# Reshaping a minibinder against restriction endonuclease subunit S

The target is restriction endonuclease subunit S from Lactobacillaceae, possibly just one domain of it. Its binding site is mostly helical and mixes hydrophobic side chains with polar and charged ones.

Target sequence: MHYDEYFSNVFLNICNIAILNTWQKRSLSEIASIIMGQSPSSKNYTTDTNDSILVQGNADLHLGQIVPRVWTKQITKMARSNALILTVRAPVGQVAITNSCVVLGRGVAGITGPAILYYVFQYLNTSHYWERVSSGSTFDAINSNDLENIPVTLPNSVEQDKIFIALKKIDNLIAVNQRNLQYVKLCKIQFKDHQILPTERCFST

Starting binder, 82 residues with three helices: EEEEEEEDEEEQELRREFAEAHRETLRLLREAAADDDDDDDAEEAEEEFNEIIEELRSLGARGALELVVARLRQYIKRFREA

The predicted pose of the binder on its target:
Amino acid sequence: MHYDEYFSNVFLNICNIAILNTWQKRSLSEIASIIMGQSPSSKNYTTDTNDSILVQGNADLHLGQIVPRVWTKQITKMARSNALILTVRAPVGQVAITNSCVVLGRGVAGITGPAILYYVFQYLNTSHYWERVSSGSTFDAINSNDLENIPVTLPNSVEQDKIFIALKKIDNLIAVNQRNLQYVKLCKIQFKDHQILPTERCFST
Amino acid sequence: EEEEEEEDEEEQELRREFAEAHRETLRLLREAAADDDDDDDAEEAEEEFNEIIEELRSLGARGALELVVARLRQYIKRFREA
């Protein structure tokens, strides 16, 4: 009885894990749309916040968000709200989600796909993926072929949503319990929702 | 064959990393909430965090654990640098 019960429980647990958590390996291009950035001419750069936000590279990203510093009158390549913005030039692999339409400079790419990809790219960066795939040197740049062929292992969409919601809850919980004035300052700089207090905006993500 | 043995060792390491990241994040949440001089807020934050972790653990997939560990390590690093 005791012996048979232990083996039965182990087998059922393995089967349940395999059924519920079947993860499929795919390339990024199979699950997402990728737009490589293209810098506007520098003569079209502006400081007018009524112009389009230009994302040039890592200097425009902070803690998973876009922090605008340059605008442009020239629309080259764009990412829409909720797209991932990935740095493809040094430092490679930094990621943010945009909450608005932005123009993509040559130092970034826009990725539109499952929301869980934000956490997948955070994982790739933390696990030093970009260093491992660079050919023989520091990772200086990521081309479109490199992006298209990123191996991504994901469960079905229902499990993706559960994982995403749980990770988002963790992010919100930690943000509420961290007295991080930098997040408050970043939300204040966005200023698109004039009635939102800086702390409320940071905690709503 | 050798790849399977290496995967088992990698999964064991991942589970150890998960337990450590979970424990350290919980400690940091308790410290952050305690600064408000409200023990109820600290306990509430710990309970909410543990519920979320149990939800993720119930998914049981190695890939979910990898995403969680990576995210928690980023927060631990930022907290220690602050």
């Amino acid at each position: 009885m005791h012996y048979d019960e232990y083996f039965s429980n182990v087998f059922l647990n393995i089967c349940n894990i395999a059924i519920l958590n079947t993860w499929q390996k795919r390339s990024l291009s199979e699950i997402a749309s990728i737009i490589m950035g293209q810098s506007p001419s520098s003569k079209n750069y502006t400081t007018d916040t009524n112009d389009s936000i230009l994302v040039q590279g890592n200097a425009d990203l902070h803690l998973g968000q876009i922090v605008p510093r340059v605008w442009t009158k020239q629309i080259t390549k764009m990412a829409r709200s909720n797209a991932l913005i990935l740095t493809v030039r040094a430092p490679v692999g930094q990621v943010a989600i945009t909450n608005s339409c932005v123009v993509l400079g040559r130092g970034v790419a826009g990725i539109t796909g499952p929301a869980i990809l934000y956490y997948v790219f955070q994982y790739l960066n933390t696990s030093h993926y970009w260093e491992r795939v660079s050919s023989g040197s520091t990772f200086d740049a990521i081309n479109s072929n490199d992006l298209e062929n990123i191996p991504v292992t994901l469960p079905n969409s229902v499990e993706q949503d559960k994982i995403f919601i749980a990770l988002k809850k963790i992010d919100n919980l930690i943000a509420v319990n961290q007295r991080n004035l930098q997040y408050v300052k970043l939300c204040k700089i966005q200023f698109k929702d004039h009635q939102i207090l800086p702390t409320e905006r940071c905690f709503s993500t | 064959e050798e790849e399977e043995e290496e995967e088992d060792e990698e999964e064991q390491e991942l589970r150890r990393e998960f337990a450590e990241a979970h424990r350290e994040t919980l400690r940091l949440l308790r410290e952050a909430a305690a600064d408000d001089d409200d023990d109820d807020d600290a306990e509430e934050a710990e309970e909410e965090f543990n519920e979320i972790i149990e939800e993720l653990r119930s998914l049981g997939a190695r890939g979910a654990l990898e995403l969680v560990v990576a995210r928690l390590r980023q927060y631990i690093k930022r907290f220690r640098e602050a």

At the start, the binder's second helix lies along target residues Ile163 to Leu173. Its third helix sets Leu67 among target Ile116, Val120, Tyr123 and Leu167, and makes polar contacts with target Gln122 and Asp171. Its first helix touches target Asn177.

All structures and binding changes here are computed predictions, and none has been checked by measurement.

## Round 1: T25Q + A33G

The predicted outcome of T25Q + A33G for target engagement is a loss. In the binder's first helix, Thr25 has no lasting contact and Ala33 only grazes target Asn177. The variant cannot be placed reliably on the target. Glycine may weaken the helix, but the two effects cannot be separated. The starting design stays.

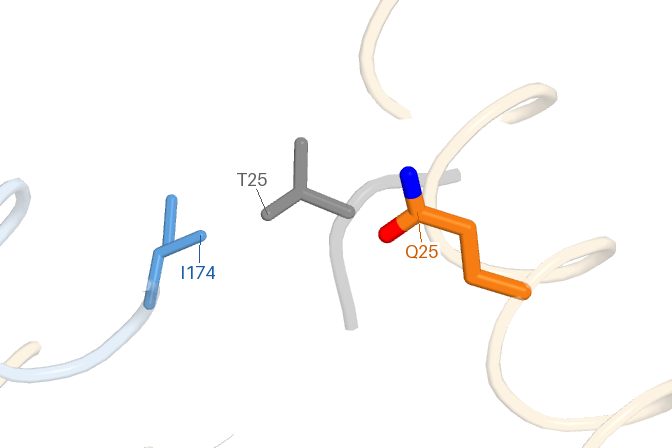
T25Q near target Ile174, with the variant laid onto the earlier pose, the old side chain gray, the new one orange and the target blue. In every panel, a dashed line is a polar contact in that particular model; a bond that most other predictions lack is treated as absent in the text.

## Round 2: D41Q

With D41Q present, the binder's hold is expected to stay about the same. Binder Asp41, in the second helix, has no regular partner on the target, so its charge may matter little. The variant's placement is uncertain, and the substitution is not kept.

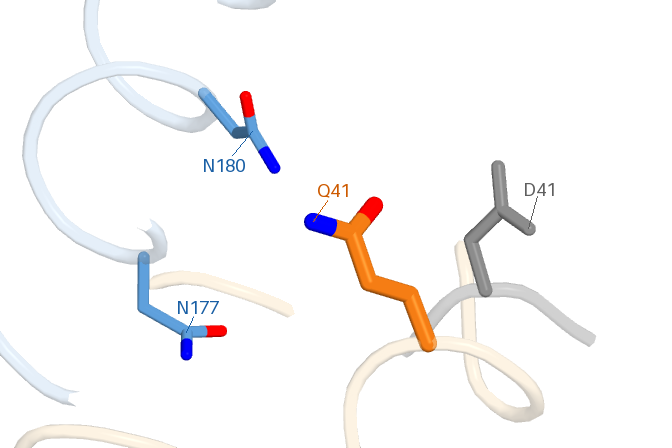
D41Q with target Asn177 and Asn180.

## Round 3: I52W + A64Y

Grafting I52W + A64Y onto the starting design loosens its predicted grip. Binder Ile52 rests against target Ala166, Lys169 and Ile170, and binder Ala64 against target Trp23 and Ile163. Large aromatic rings may crowd one or both spots, although there is no dependable model of the complex to show it. Both are dropped.

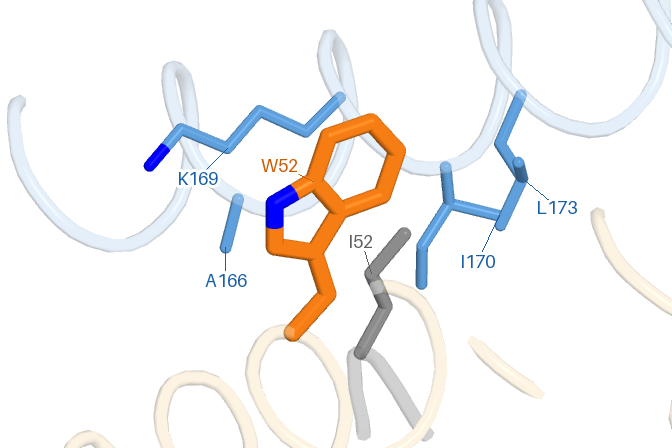
I52W with target Ala166, Lys169, Ile170 and Leu173.

## Round 4: A45H

The computed outcome of A45H is an improvement in binding. Ala45, in the binder's second helix, hardly reaches target Leu173 and Asn177, whereas histidine lies against Leu173. The binder also shifts, bringing its Ala32 onto target Leu181 and its Phe49 onto target Ile170. The larger side chain probably fills a gap and helps reseat the helices. This becomes the best design so far.

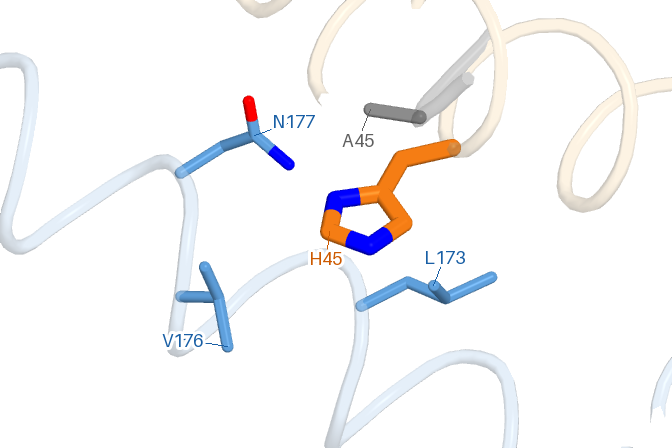
A45H with target Leu173, Val176 and Asn177, the old binder laid onto the new pose.

## Round 5: A82L

Provided A82L is present, the binder's hold is predicted to tighten. Its last residue, Ala82, only brushes target Gln182 and Lys185. Leucine settles against target Gln178, Leu181 and Gln182, and a backbone hydrogen bond forms to Lys185. The longer hydrophobic side chain plausibly anchors the end of the chain. A82L is carried forward.

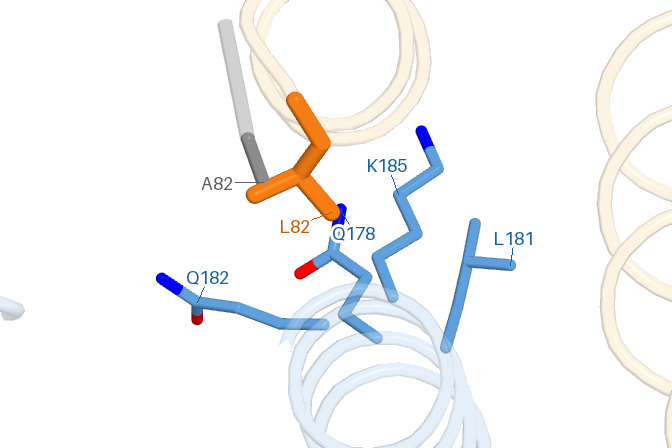
A82L with target Gln178, Leu181, Gln182 and Lys185.

## Round 6: S58A + L59T + E66Q

Adding S58A + L59T + E66Q to the best design so far greatly improves its modelled grip. Binder position 58 stays clear of the target, Thr59 gives up leucine's contact with target Ile163, and Gln66 lies on target Tyr123 as glutamate did. Binder Gln74 and Arg78 gain contacts with target Thr126 and Gln178, respectively, while binder Leu56 loses Ile163 and Leu82 loses Gln178.

These exchanges do not explain so large a gain. Alanine's preference for helices or the removal of a negative charge could contribute. All three substitutions are kept.

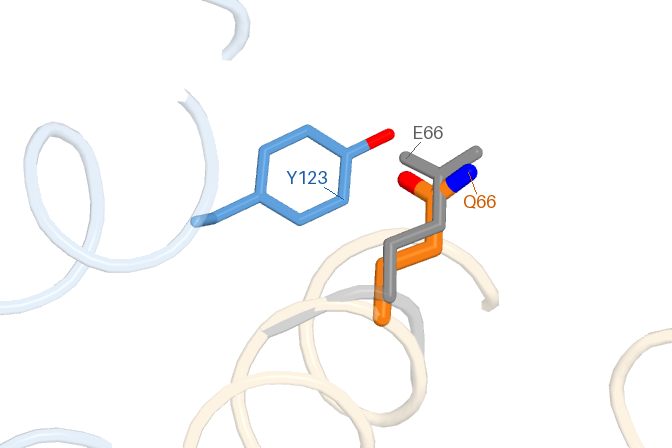
E66Q with target Tyr123.

## Round 7: D35E + E48K + Y75R

The predicted outcome of D35E + E48K + Y75R is a large loss of binding. Binder Glu35 reaches target Leu181 and Lys188, but Lys48 nearly loses the contact that Glu48 makes with target Leu173. In the third helix, Arg75 trades tyrosine's hydrogen bond to target Asp171 for a salt bridge and also bonds to target Gln178.

Several new contacts look favorable, so contacts alone are a poor guide here. The charge reversal at position 48 is one possible cause. The set is discarded.

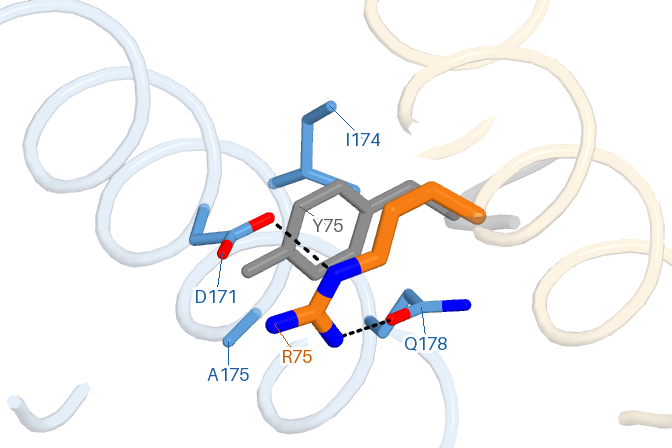
Y75R with target Asp171, Ile174, Ala175 and Gln178.

## Round 8: A34E

With A34E in place, the computed hold is essentially unchanged. Neither side chain at this first-helix position engages the target, which probably explains the tolerance, though binder Phe79 loses touch with target Asn177. Alanine stays.

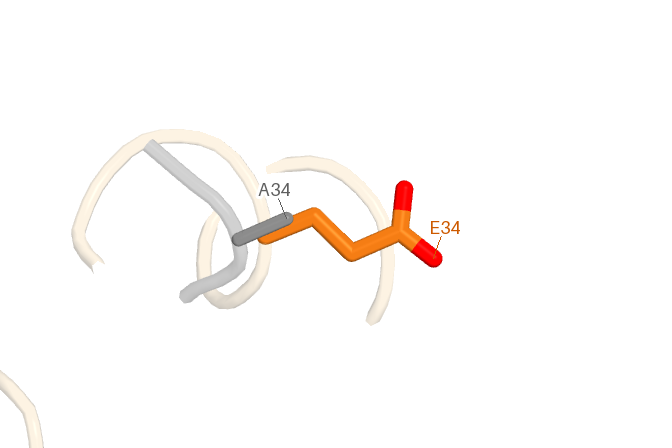
A34E, with no target residue near enough to draw.

## Round 9: L29P + F79R + L82F

Grafting L29P + F79R + L82F onto the best design so far sharply loosens its predicted grip. Binder Leu29 touches target Asn177, Phe79 spans target Ile174, Asn177, Gln178 and Leu181, and Leu82 meets target Leu181 and Gln182. No trustworthy arrangement emerges for the variant. Proline could disrupt the first helix, arginine puts charge on a partly hydrophobic patch, and phenylalanine may fit the terminus poorly. None is retained.

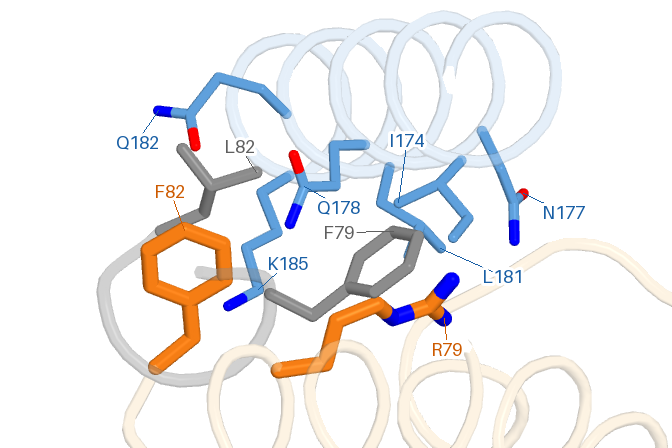
F79R and L82F with target Ile174, Asn177, Gln178, Leu181, Gln182 and Lys185.

## Round 10: A70P + F79Q

For A70P + F79Q, the modelled outcome is a large loss of engagement. Both lie in the binder's third helix, where Ala70 faces target Tyr123, and their new contacts cannot be assigned with confidence. Proline lacks the backbone hydrogen-bond donor a helix needs, while glutamine removes the ring covering target Ile174 and Leu181. Either could be costly, and both are dropped.

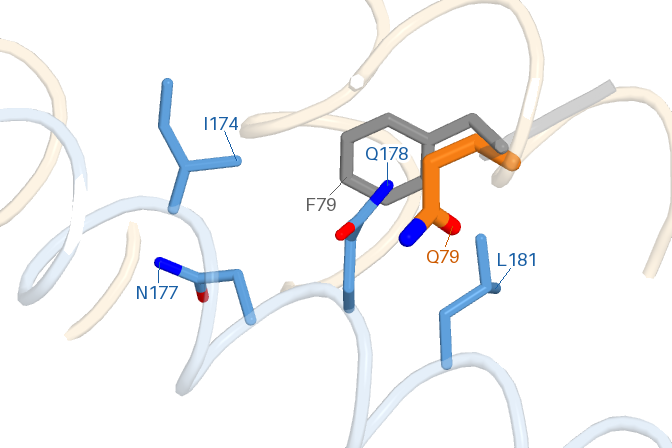
F79Q with target Ile174, Asn177, Gln178 and Leu181, the variant laid onto the earlier pose.

## Round 11: T25L + Q74Y + Y75R

Once T25L + Q74Y + Y75R is present, the hold is expected to loosen greatly. Beforehand, binder Thr25 skims target Ile174, Gln74 hydrogen-bonds to target Gln122, and Tyr75 to target Asp171. How the variant would sit is unclear. A bulky tyrosine at 74 may break the Gln122 bond, but that change is not tested alone. The best design so far stands.

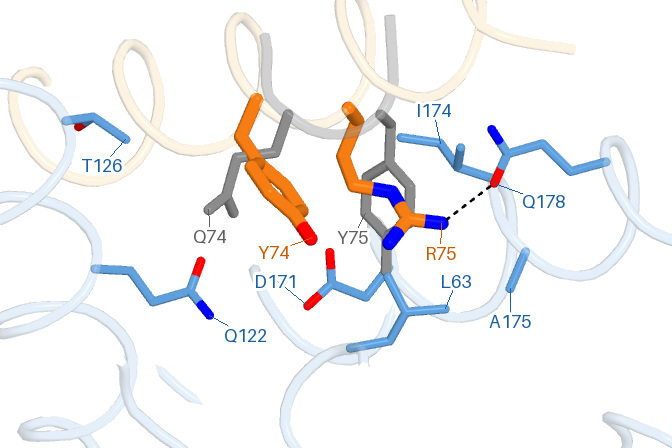
Q74Y and Y75R with target residues including Gln122, Thr126, Asp171 and Gln178.

## Round 12: A32L + L67F + Q74N

Introducing A32L + L67F + Q74N severely weakens the predicted grip. Binder Ala32 already meets target Leu181, and Leu67 nestles among target Ile116, Val120 and Tyr123, so larger side chains may not fit. Asparagine at 74 may also be too short to reach target Gln122. Without a reliable placement these remain inferences, and the set is rejected.

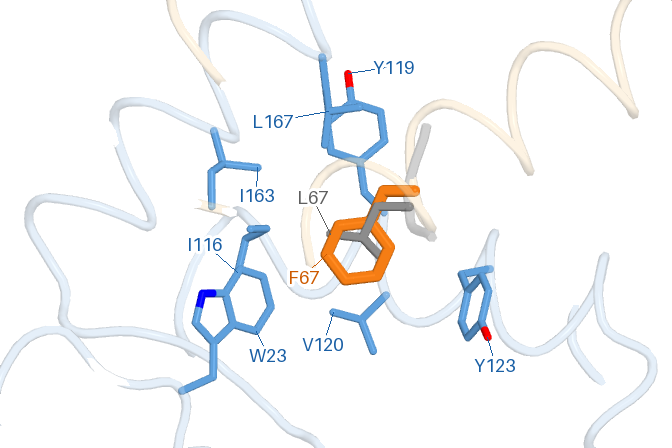
L67F with target residues including Ile116, Val120, Tyr123 and Leu167.

## Round 13: I52T + I53V + F79Y

The computed outcome of I52T + I53V + F79Y is a large drop in binding. Binder Thr52 keeps isoleucine's partners but offers them less hydrophobic surface, and Val53, like Ile53, only grazes target Ile170. Of phenylalanine's partners, Tyr79 retains just target Leu181, and binder Tyr75 loses its hydrogen bond to target Asp171. Adding hydroxyl groups at two packing positions is a plausible cause. Nothing is carried forward.

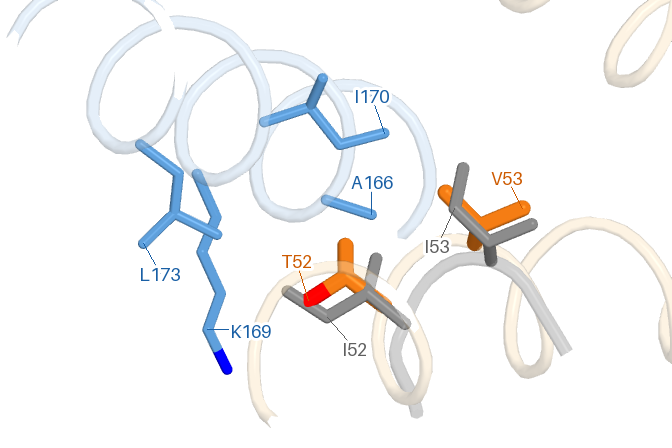
I52T and I53V with target Ala166, Lys169, Ile170 and Leu173.

## Round 14: L29M + A64V

Provided L29M + A64V is present, the modelled hold tightens. Binder Met29 still touches target Asn177, Val64 keeps alanine's contacts with target Trp23 and Ile163, and binder Ile53 now presses on target Ile170. Valine may fill its hydrophobic spot without the bulk of the tyrosine in round 3, though flexible methionine could equally contribute. Both are kept.

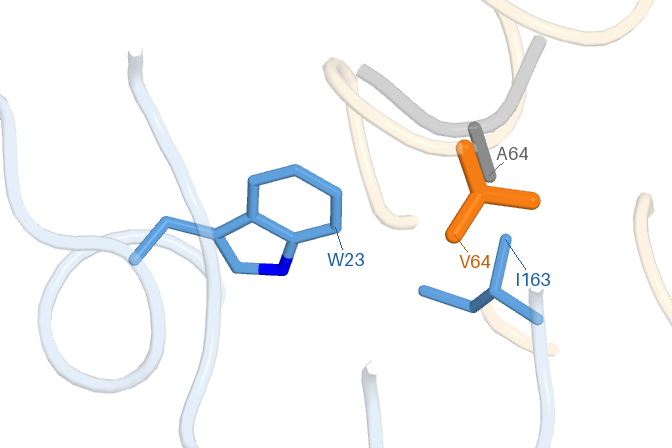
A64V with target Trp23 and Ile163.

## Round 15: A70P

Grafting A70P onto the best design so far greatly loosens its computed grip. Proline keeps alanine's contact with target Tyr123 and adds Thr126. Binder Gln66 gains a hydrogen bond to Tyr123 and Val68 reaches target Leu167, but binder Leu67 loses Tyr123 and Ile53 loses target Ile170. Here proline alone accounts for the loss, probably by straining the third helix. Alanine stays.

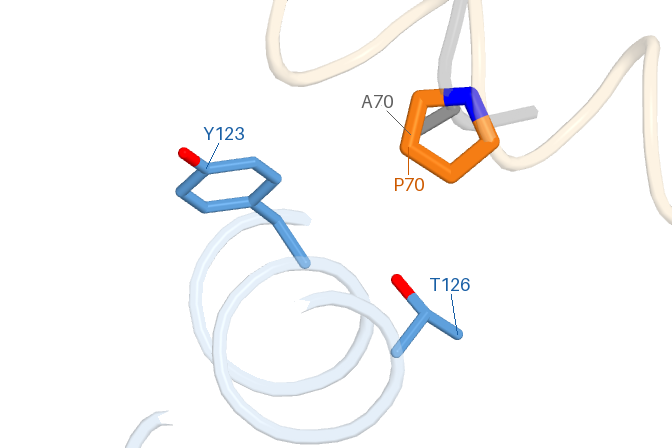
A70P with target Tyr123 and Thr126.

## Round 16: D37G + E55S + Y75R

The predicted outcome of D37G + E55S + Y75R is improved engagement. Binder position 37, in a loop, remains out of contact, and Ser55 just brushes target Leu12. Arg75 keeps tyrosine's contact with target Ile174, forms a salt bridge with Asp171, and hydrogen-bonds to that residue's backbone and to Gln178. Binder Met29 gains target Ile174, and His45 gains target Val176 and a bond to the Leu173 backbone. Binder Ala61 and Phe79 lose target Trp23 and Leu181, respectively.

Y75R also appears in the heavy losses of rounds 7 and 11, so its companions or the surrounding design evidently matter, and its own effect is unresolved. All three substitutions are kept.

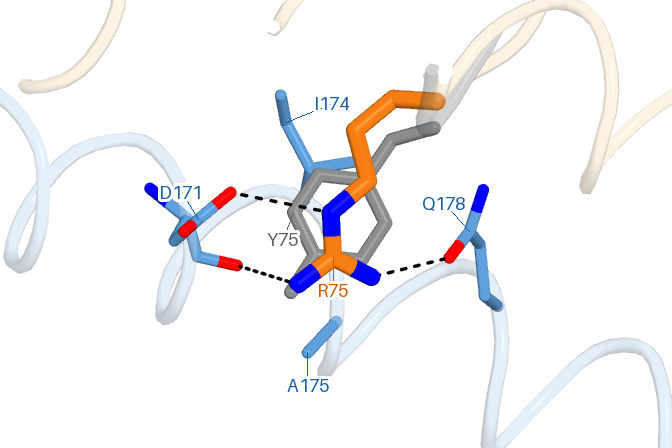
Y75R with target Asp171, Ile174, Ala175 and Gln178.

## Round 17: D38K + A61S + I76V

With D38K + A61S + I76V present, the hold is expected to remain much the same. Binder Lys38 makes only a glancing contact with target Ser204, Ser61 rests on target Ile19 as alanine does, and position 76 stays off the interface. Binder Val68 loses target Leu167. These changes seem peripheral and are not adopted.

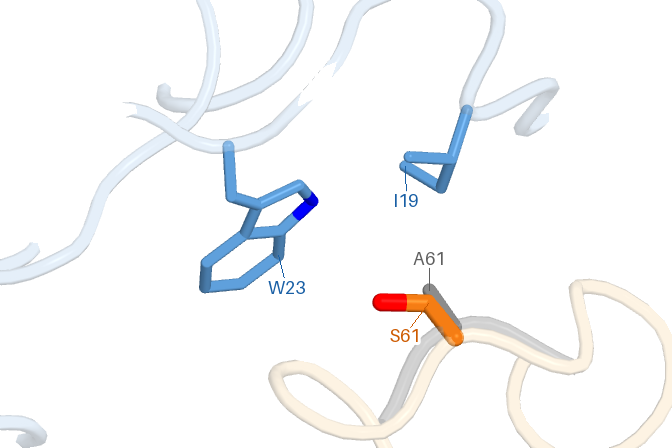
A61S with target Ile19 and Trp23.

## The final design

The best design overall comes from round 16 and is predicted to bind far better than the start, with a confidently modelled interface. It carries L29M + D37G + A45H + E55S + S58A + L59T + A64V + E66Q + Y75R + A82L.

Final sequence: EEEEEEEDEEEQELRREFAEAHRETLRLMREAAADDGDDDDAEEHEEEFNEIIESLRATGARGVLQLVVARLRQRIKRFREL

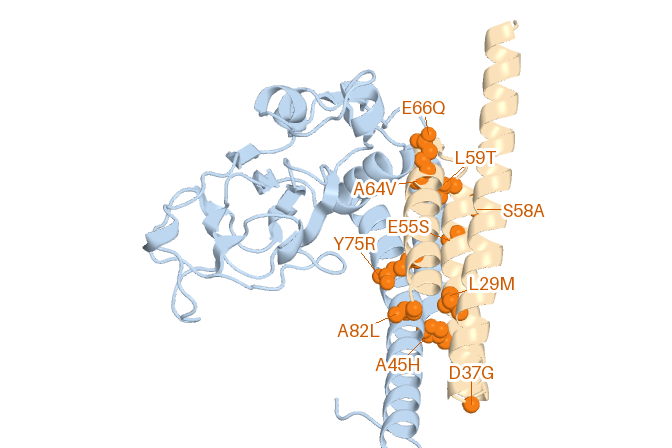
The final complex, with the target pale blue, the binder pale orange and side chains that differ from the start as orange spheres.

## What this target wants from a binder

The predictions favor a hydrophobic center of moderately sized side chains: binder Ile52 against target Ala166 and Ile170, Val64 against Trp23 and Ile163, and Leu67 among Ile116, Val120 and Tyr123. Binder Phe49 and Phe79 cover target Ile174. The clearest individual gains come from replacing alanines that fall short of the target, with histidine at 45 beside target Leu173 and leucine at 82 beside target Leu181.

Around this center, the favored design matches polar groups. Binder Gln74 bonds to target Gln122, Arg71 and Arg75 pair with target Asp171, and neutral Gln66 lies on target Tyr123, although none of these is tested alone.

Above all, the predictions argue against proline at binder position 70. With less certainty, because the substitutions come in groups, they disfavor proline at 29, aromatic bulk at 52, 64 or 67, more polar side chains at 52 or 79, lysine at 48 and replacement of Gln74.